The target was tRNA 2-thiouridine synthesizing protein A from Promicromonospora.

Target sequence: MSDTLVDARGLRCPLPVIRLAAAAKGLPAGTELTVLSTDPAAKHDVPAWCRMRGHEHVATREHHSGSPGEEGRDAGADNTPGDEGWDETADEGWDGWAVTVRLG

Starting nanobody, numbered sequentially along its chain: QLQLVETGGGLVKPGGSLRLSCVVSGFISENIILAWVRQAPGKELEWVSSIFLASGSTYYEDSVKGRFTISTDNAKNTLYLQMSSLKPEDTAVYYCARVDVEDYDDVYWGQGTQVTVSS

Predicted complex (target, then binder):
Amino acid sequence: MSDTLVDARGLRCPLPVIRLAAAAKGLPAGTELTVLSTDPAAKHDVPAWCRMRGHEHVATREHHSGSPGEEGRDAGADNTPGDEGWDETADEGWDGWAVTVRLG
Amino acid sequence: QLQLVETGGGLVKPGGSLRLSCVVSGFISENIILAWVRQAPGKELEWVSSIFLASGSTYYEDSVKGRFTISTDNAKNTLYLQMSSLKPEDTAVYYCARVDVEDYDDVYWGQGTQVTVSS
Repeated sequence: MSDTLVDARGLRCPLPVIRLAAAAKGLPAGTELTVLSTDPAAKHDVPAWCRMRGHEHVATREHHSGSPGEEGRDAGADNTPGDEGWDETADEGWDGWAVTVRLG
Repeated sequence: QLQLVETGGGLVKPGGSLRLSCVVSGFISENIILAWVRQAPGKELEWVSSIFLASGSTYYEDSVKGRFTISTDNAKNTLYLQMSSLKPEDTAVYYCARVDVEDYDDVYWGQGTQVTVSS
């Protein structure tokens, strides 16, 4: 239900996890947040933060900005269809990750 | 109160090496980031390298990758920066910084140590 988007694209480690922690401050348990990051360290930093705080690492999804052909889209990539939290920016020229957590 | 004390700066010729140390007194937890930040004369602060203790993830500014190595000795509450292949553009005051992930407005700084790279 609660799904908060934290845009940390263009920010280098450790700023994505800092932005996520700031956005999570004061939110109730069960809240889901998704941080967008172009720095690969977020794939490790966010789960570690979850472990330290008792939150759940729900998913990590890749974003690939390549110009799709009709059949040439990255259908074989780990990209999970239906992640709508940042869909509006999906066609921007960025590669990175969307990391979703649920507060404990 | 939390204190950060840097040592190891000095004058070195291009191509040389230095190791900076920062002793962090006070409470340390895995939920912090330790960093080296430098400021050359007349320039803005530049985050050189950092480490998130909970994950072990490190960051390096592109201009120092392959030349600088950040590390910690948690038993001694000490942060290190091993600098090699030093260049004149590395000349700066180097600060040790500590950031709590949960309260990032509370950045704690040392007094800085001067690194001068000159032939």

All structures and binding effects described here were computed rather than measured, so experiments might tell a different story.

The first mutant, Y104→P in the binder's CDR3, gave a predicted gain. Tyrosine had rested against target I18 and A22, whereas proline reached only I18. Nearby, binder E102 acquired a backbone hydrogen bond with target K25 and gave up its packing against target W49. Proline restricts the backbone, so it may have held the loop in a shape that suited the new bond. The mutation was carried forward.

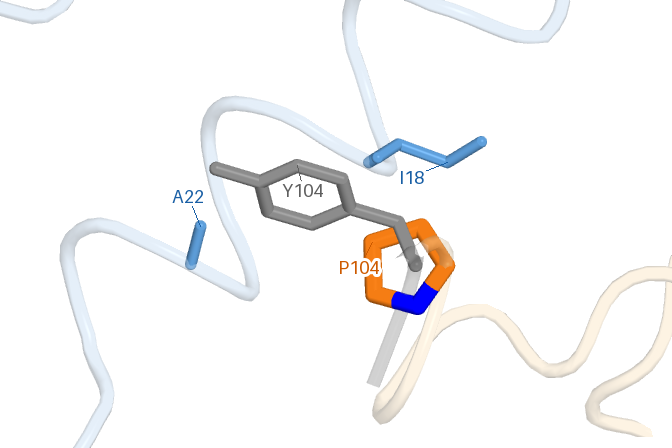
Y104→P beside target I18 and A22, with the old side chain in gray, the new one in orange and target residues in blue. Each close-up shows one of several predicted models, with close polar atoms joined by dashes; the text follows the consensus of the predictions, so the two can differ.

S29→D, in CDR1, brought a predicted gain over the best design so far and was kept. Neither serine nor aspartate made a lasting contact with the target, so the contacts did not explain the result. An effect of the added negative charge, or of a change in loop shape, was possible but remained a guess.

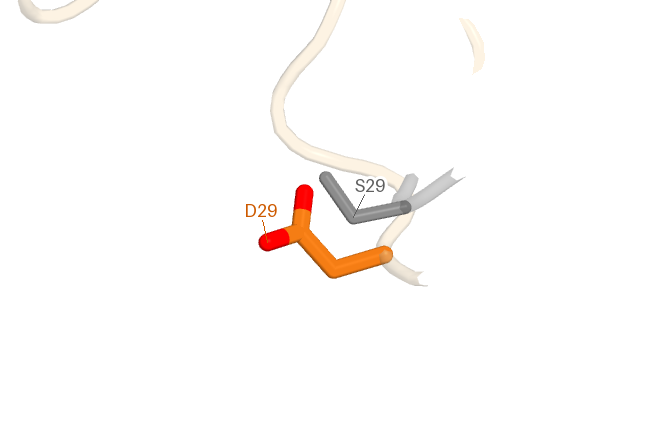
S29→D, with no target residue near enough to be drawn.

With S57→G, in CDR2, the outcome was a large predicted loss. Serine had formed a hydrogen bond with D45, on a target helix, and the glycine mutant could not be placed on the target with confidence. Glycine has no hydroxyl to offer a carboxylate and also loosens the backbone, and either change could have mattered. Serine stayed.

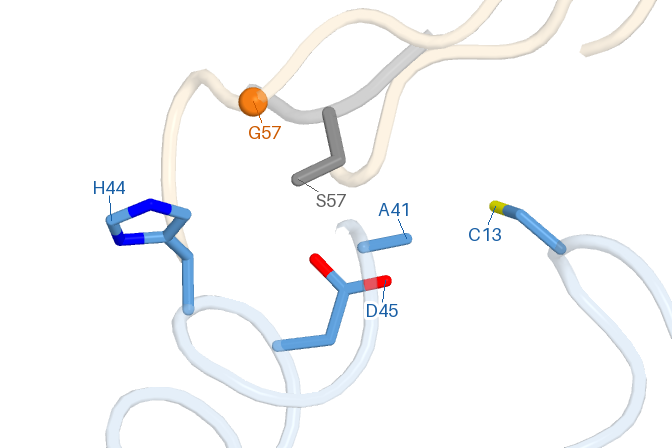
S57→G with target C13, A41, H44 and D45.

P104→Y, which restored the original tyrosine while keeping binder D29, produced a predicted loss. The ring again touched target A22 as well as I18, but the backbone hydrogen bond between binder E102 and target K25 disappeared. This mirrored the first mutant and suggested that the loop geometry associated with proline was worth more than the extra surface covered by tyrosine.

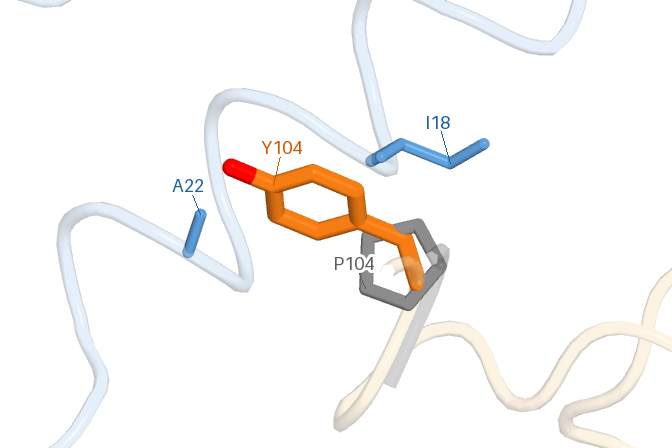
P104→Y next to target I18 and A22.

At the same position, P104→M led to a large predicted loss. Methionine lay against target I18 just as proline had, yet binder E102 again lost its backbone bond with target K25. A hydrophobic contact with I18 was apparently not enough when it came from a flexible residue. The contacts did not settle why methionine fared so poorly, and proline was retained.

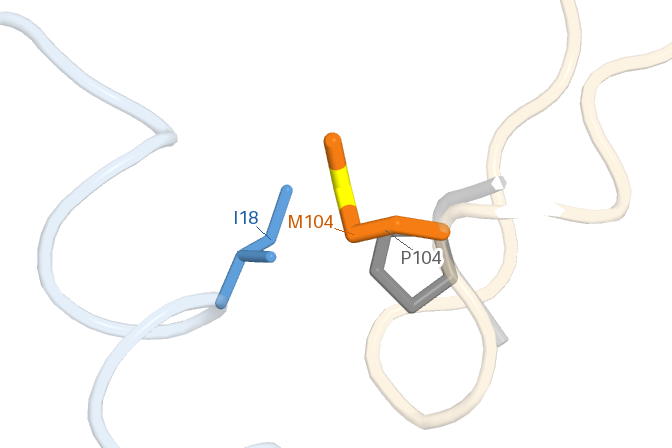
P104→M next to target I18.

The neighboring mutation D103→P caused a large predicted loss. Aspartate had made a salt bridge with target K25, and no reliable binding arrangement emerged for the mutant. Proline removed the charge and placed a second rigid residue directly before binder P104, which may have distorted the loop. A backbone restraint that helps at one position need not suit the next, and D103 remained.

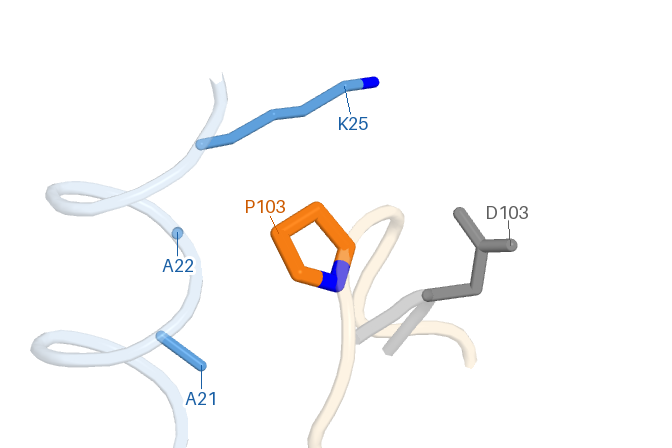
D103→P with target A21, A22 and K25.

In CDR1, N31→L yielded a predicted gain. Asparagine had touched only target M52, while leucine settled against W49, M52 and R53. An indole ring, a methionine and the aliphatic stem of an arginine offer a largely nonpolar surface, which probably suited leucine better than a polar amide. Elsewhere, binder V101 picked up contact with target V17, and binder Y59 lost contact with target C13. L31 joined D29 and P104 in the best design so far.

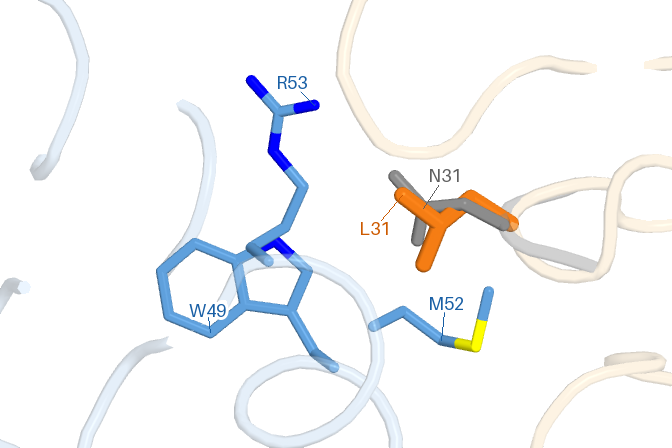
N31→L against target W49, M52 and R53.

The combination S57→N + T58→S + E102→Q resulted in a large predicted loss. Binder S57 had been hydrogen-bonded to target D45, and binder T58 had only grazed target C13. Binder E102 had formed a salt bridge and packing contact with target R53, a hydrogen bond with W49 and the backbone bond with K25. The mutant had no dependable placement on the target. Although each substitution looked conservative, glutamine removed the charge needed for the salt bridge and asparagine changed the reach of the donor at 57. No single mutation could be blamed, and none was kept.

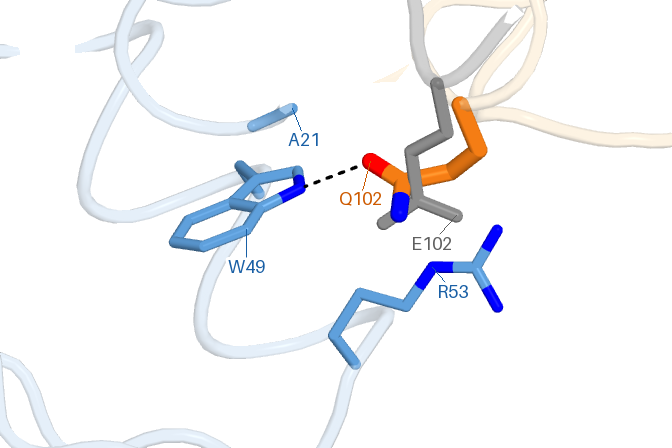
E102→Q with target A21, W49 and R53.

E30→G came out as a predicted loss. Glutamate had leaned on target M52, which glycine scarcely reached. Even a charged residue can provide packing through its methylene groups, so the loss may have reflected that missing surface, a more mobile CDR1, or both. Glutamate was left in place.

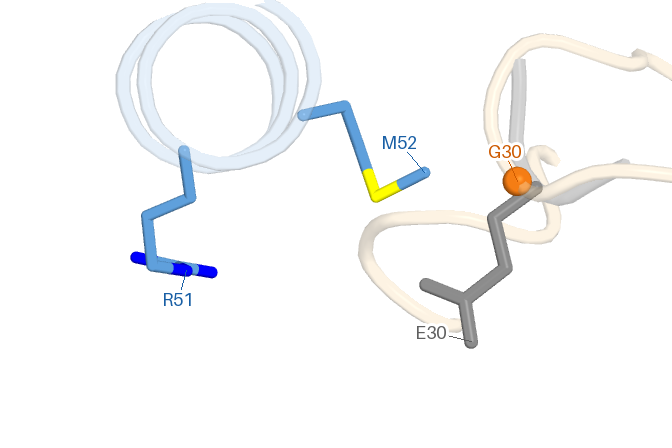
E30→G near target R51 and M52.

For D105→E, in CDR3, predicted binding was essentially unchanged. Neither residue engaged the target consistently, and the mutation preserved the charge while lengthening the side chain by one methylene. The best design so far stayed as it was.

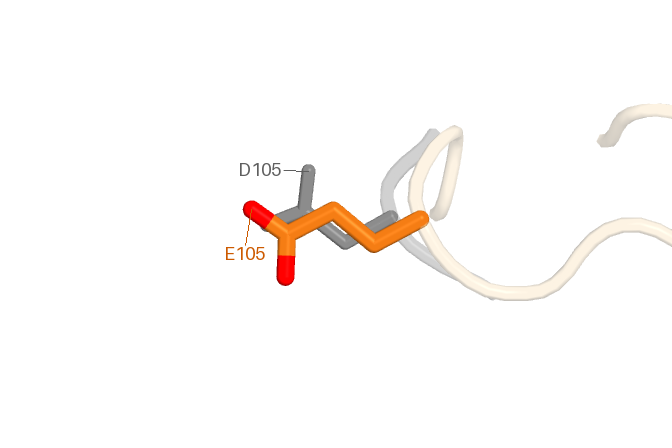
D105→E, with no target residue close enough to show.

V107→I made no appreciable predicted difference and was not adopted at this point. This CDR3 position had no stable contact with the target before or after the mutation, consistent with its tolerating an exchange between similar branched, hydrophobic residues.

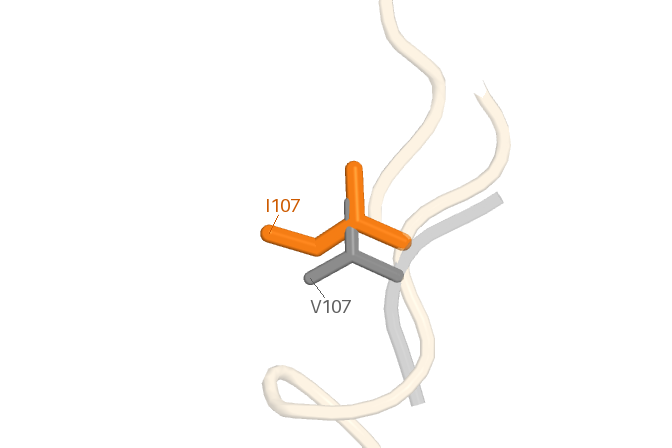
V107→I, with no target residue within drawing range.

Y59→K, in CDR2, incurred a large predicted loss. Tyrosine had lain against R12 in a target loop, whereas lysine touched target C13 and formed a salt bridge with target D39. An aromatic ring is a good neighbor for arginine, while lysine brings a like charge and no flat surface. The new salt bridge apparently could not make up for that exchange, and tyrosine was retained.

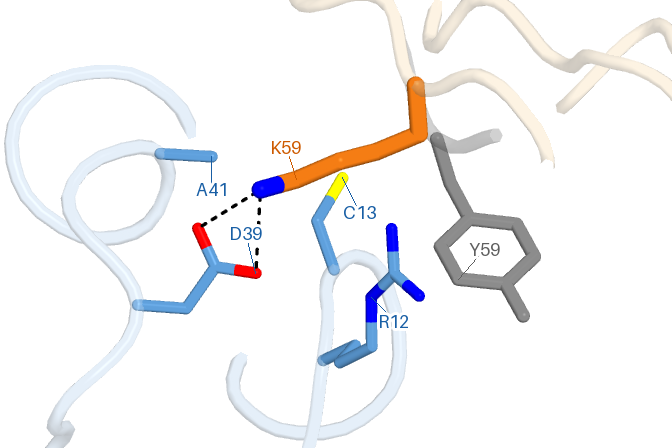
Y59→K among target R12, C13, D39 and A41.

The mutant S55→Y showed a large predicted loss. Serine had fitted against target H44 and D45 and made a hydrogen bond with D45, but tyrosine kept only the H44 contact. Both side chains carry a hydroxyl, yet tyrosine holds it much farther from the backbone, probably too far to serve the same carboxylate. S55 stayed.

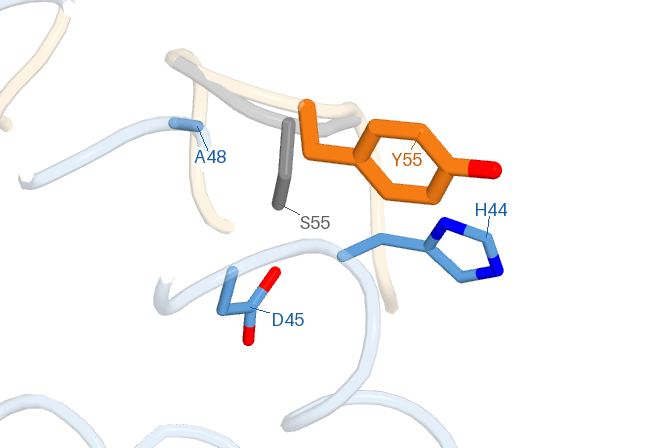
S55→Y with target H44, D45 and A48.

Together, I33→V + D105→E + V107→I delivered a predicted gain, and all three were carried forward. In CDR1, isoleucine had contacted target P14 and I18, while the shorter valine met only P14. Binder positions 105 and 107 still had no persistent target contact. Because those two mutations had each been neutral alone, I33→V was the likeliest contributor, but it was never tested separately and a joint effect remained possible. The contacts did not reveal why a smaller residue would help.

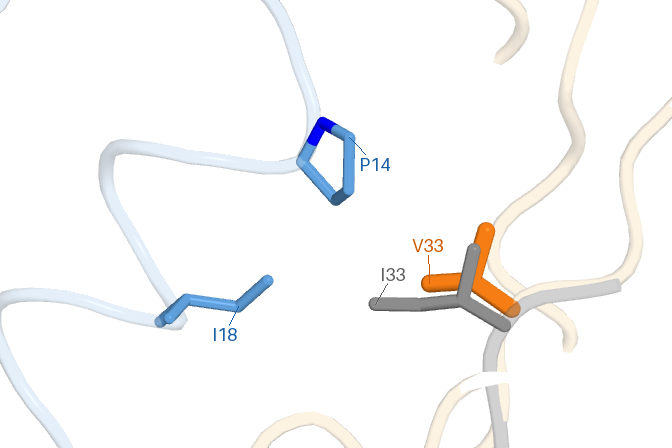
I33→V beside target P14 and I18.

Against this new best design so far, S57→K registered a large predicted loss and was discarded. Lysine touched target H44 in place of serine's hydrogen bond with target D45. Its neighbors also changed partners: binder Y59 left target R12 for A41 and a hydrogen bond with D45, binder F52 lost target V17, and binder S55 no longer packed against D45. A positive charge near an aspartate can look attractive, but the long side chain seemed to disturb the fit of CDR2.

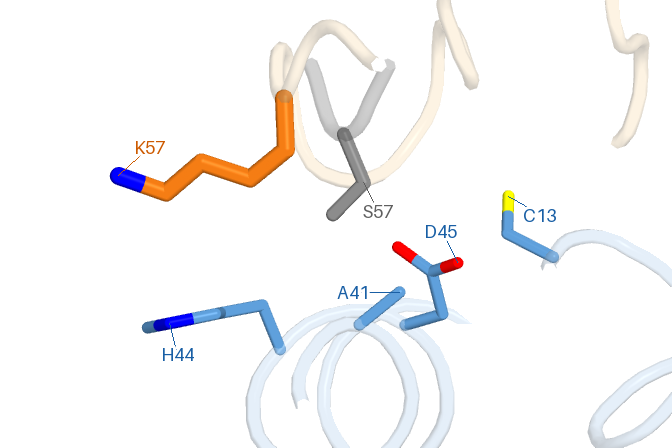
S57→K with target C13, A41, H44 and D45.

S57→Y ended in a large predicted loss. The ring spread over target P40, A41 and H44, but the hydrogen bond with D45 was gone, as was the contact between binder F52 and target V17. Glycine, lysine and tyrosine had now each done much worse than serine despite their very different sizes. The simplest inference was that this position needed a short hydrogen-bond donor aimed at target D45, and serine remained.

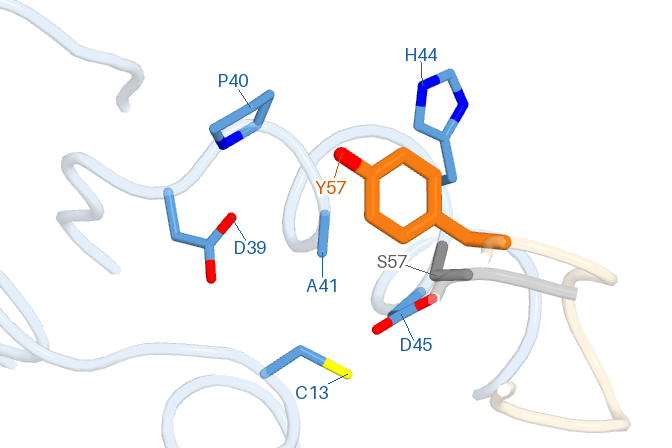
S57→Y among target C13, D39, P40, A41, H44 and D45.

In CDR3, V101→L gave a large predicted loss. Valine had contacted target I18, while leucine reached V17, I18, A21 and W49. Binder S50 also met target P14, binder F52 met target W49, and binder D103 formed a salt bridge with target K25. However, binder L31 lost its contact with W49, and binder E102 lost its hydrogen bonds with both K25 and W49. The larger side chain may have pushed its neighbors out of more valuable interactions, and valine was kept.

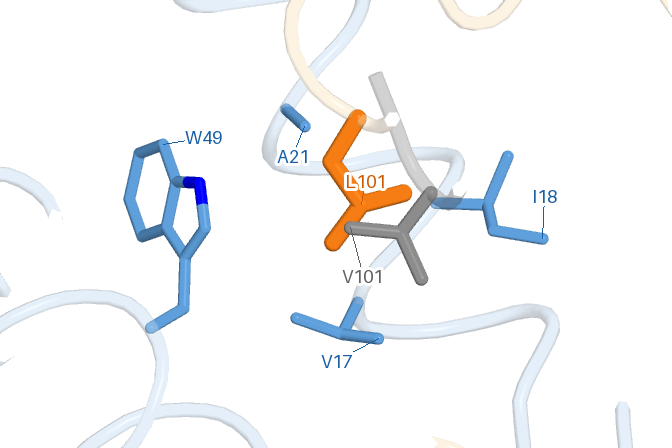
V101→L with target V17, I18, A21 and W49.

The best design overall carried S29→D + N31→L + I33→V + Y104→P + D105→E + V107→I. It represented a large predicted gain over the starting nanobody, and its interface was modelled with confidence.

Final sequence: QLQLVETGGGLVKPGGSLRLSCVVSGFIDELIVLAWVRQAPGKELEWVSSIFLASGSTYYEDSVKGRFTISTDNAKNTLYLQMSSLKPEDTAVYYCARVDVEDPEDIYWGQGTQVTVSS

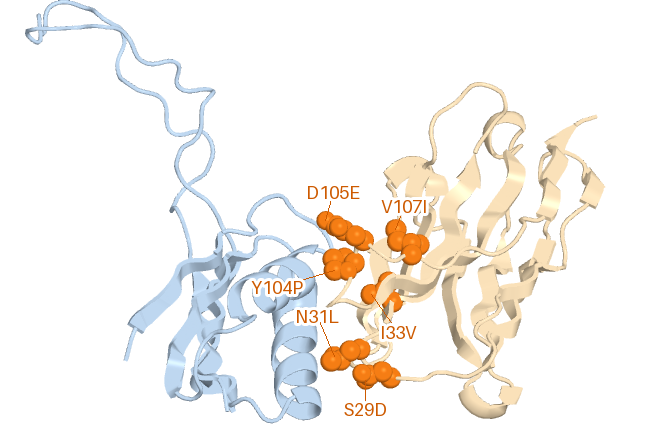
The whole final complex, with the target in pale blue, the binder in pale orange and side chains that differ from the start as orange spheres.

Against this target, the predictions favored small hydroxyl side chains at binder positions 55 and 57, both hydrogen-bonded to target D45, and an aromatic residue at 59 beside target R12. Binder F52, against target V17 and D45, and binder A54, with a backbone hydrogen bond to target R51, completed the CDR2 surface, although neither was varied. In CDR1 they favored leucine at 31 for the patch formed by target W49, M52 and R53, and a side chain at 30 long enough to reach M52. Valine at 33, against target P14, was favored as part of a combination, and aspartate at 29 helped without a clear contact.

In CDR3 the preferred arrangement was a compact valine at 101 and a rigid proline at 104, both against target I18, with aspartate retained at 103. Glutamate at 102 linked target K25, W49 and R53, though its contribution was never isolated. The predictions argued against glycine at binder positions 30 or 57, bulky residues at 55 or 57, lysine at 59, leucine at 101, proline at 103, and tyrosine or methionine at 104. Added contacts were repeatedly a poor trade for predicted binding when they cost the hydrogen bonds with target D45, K25 or W49.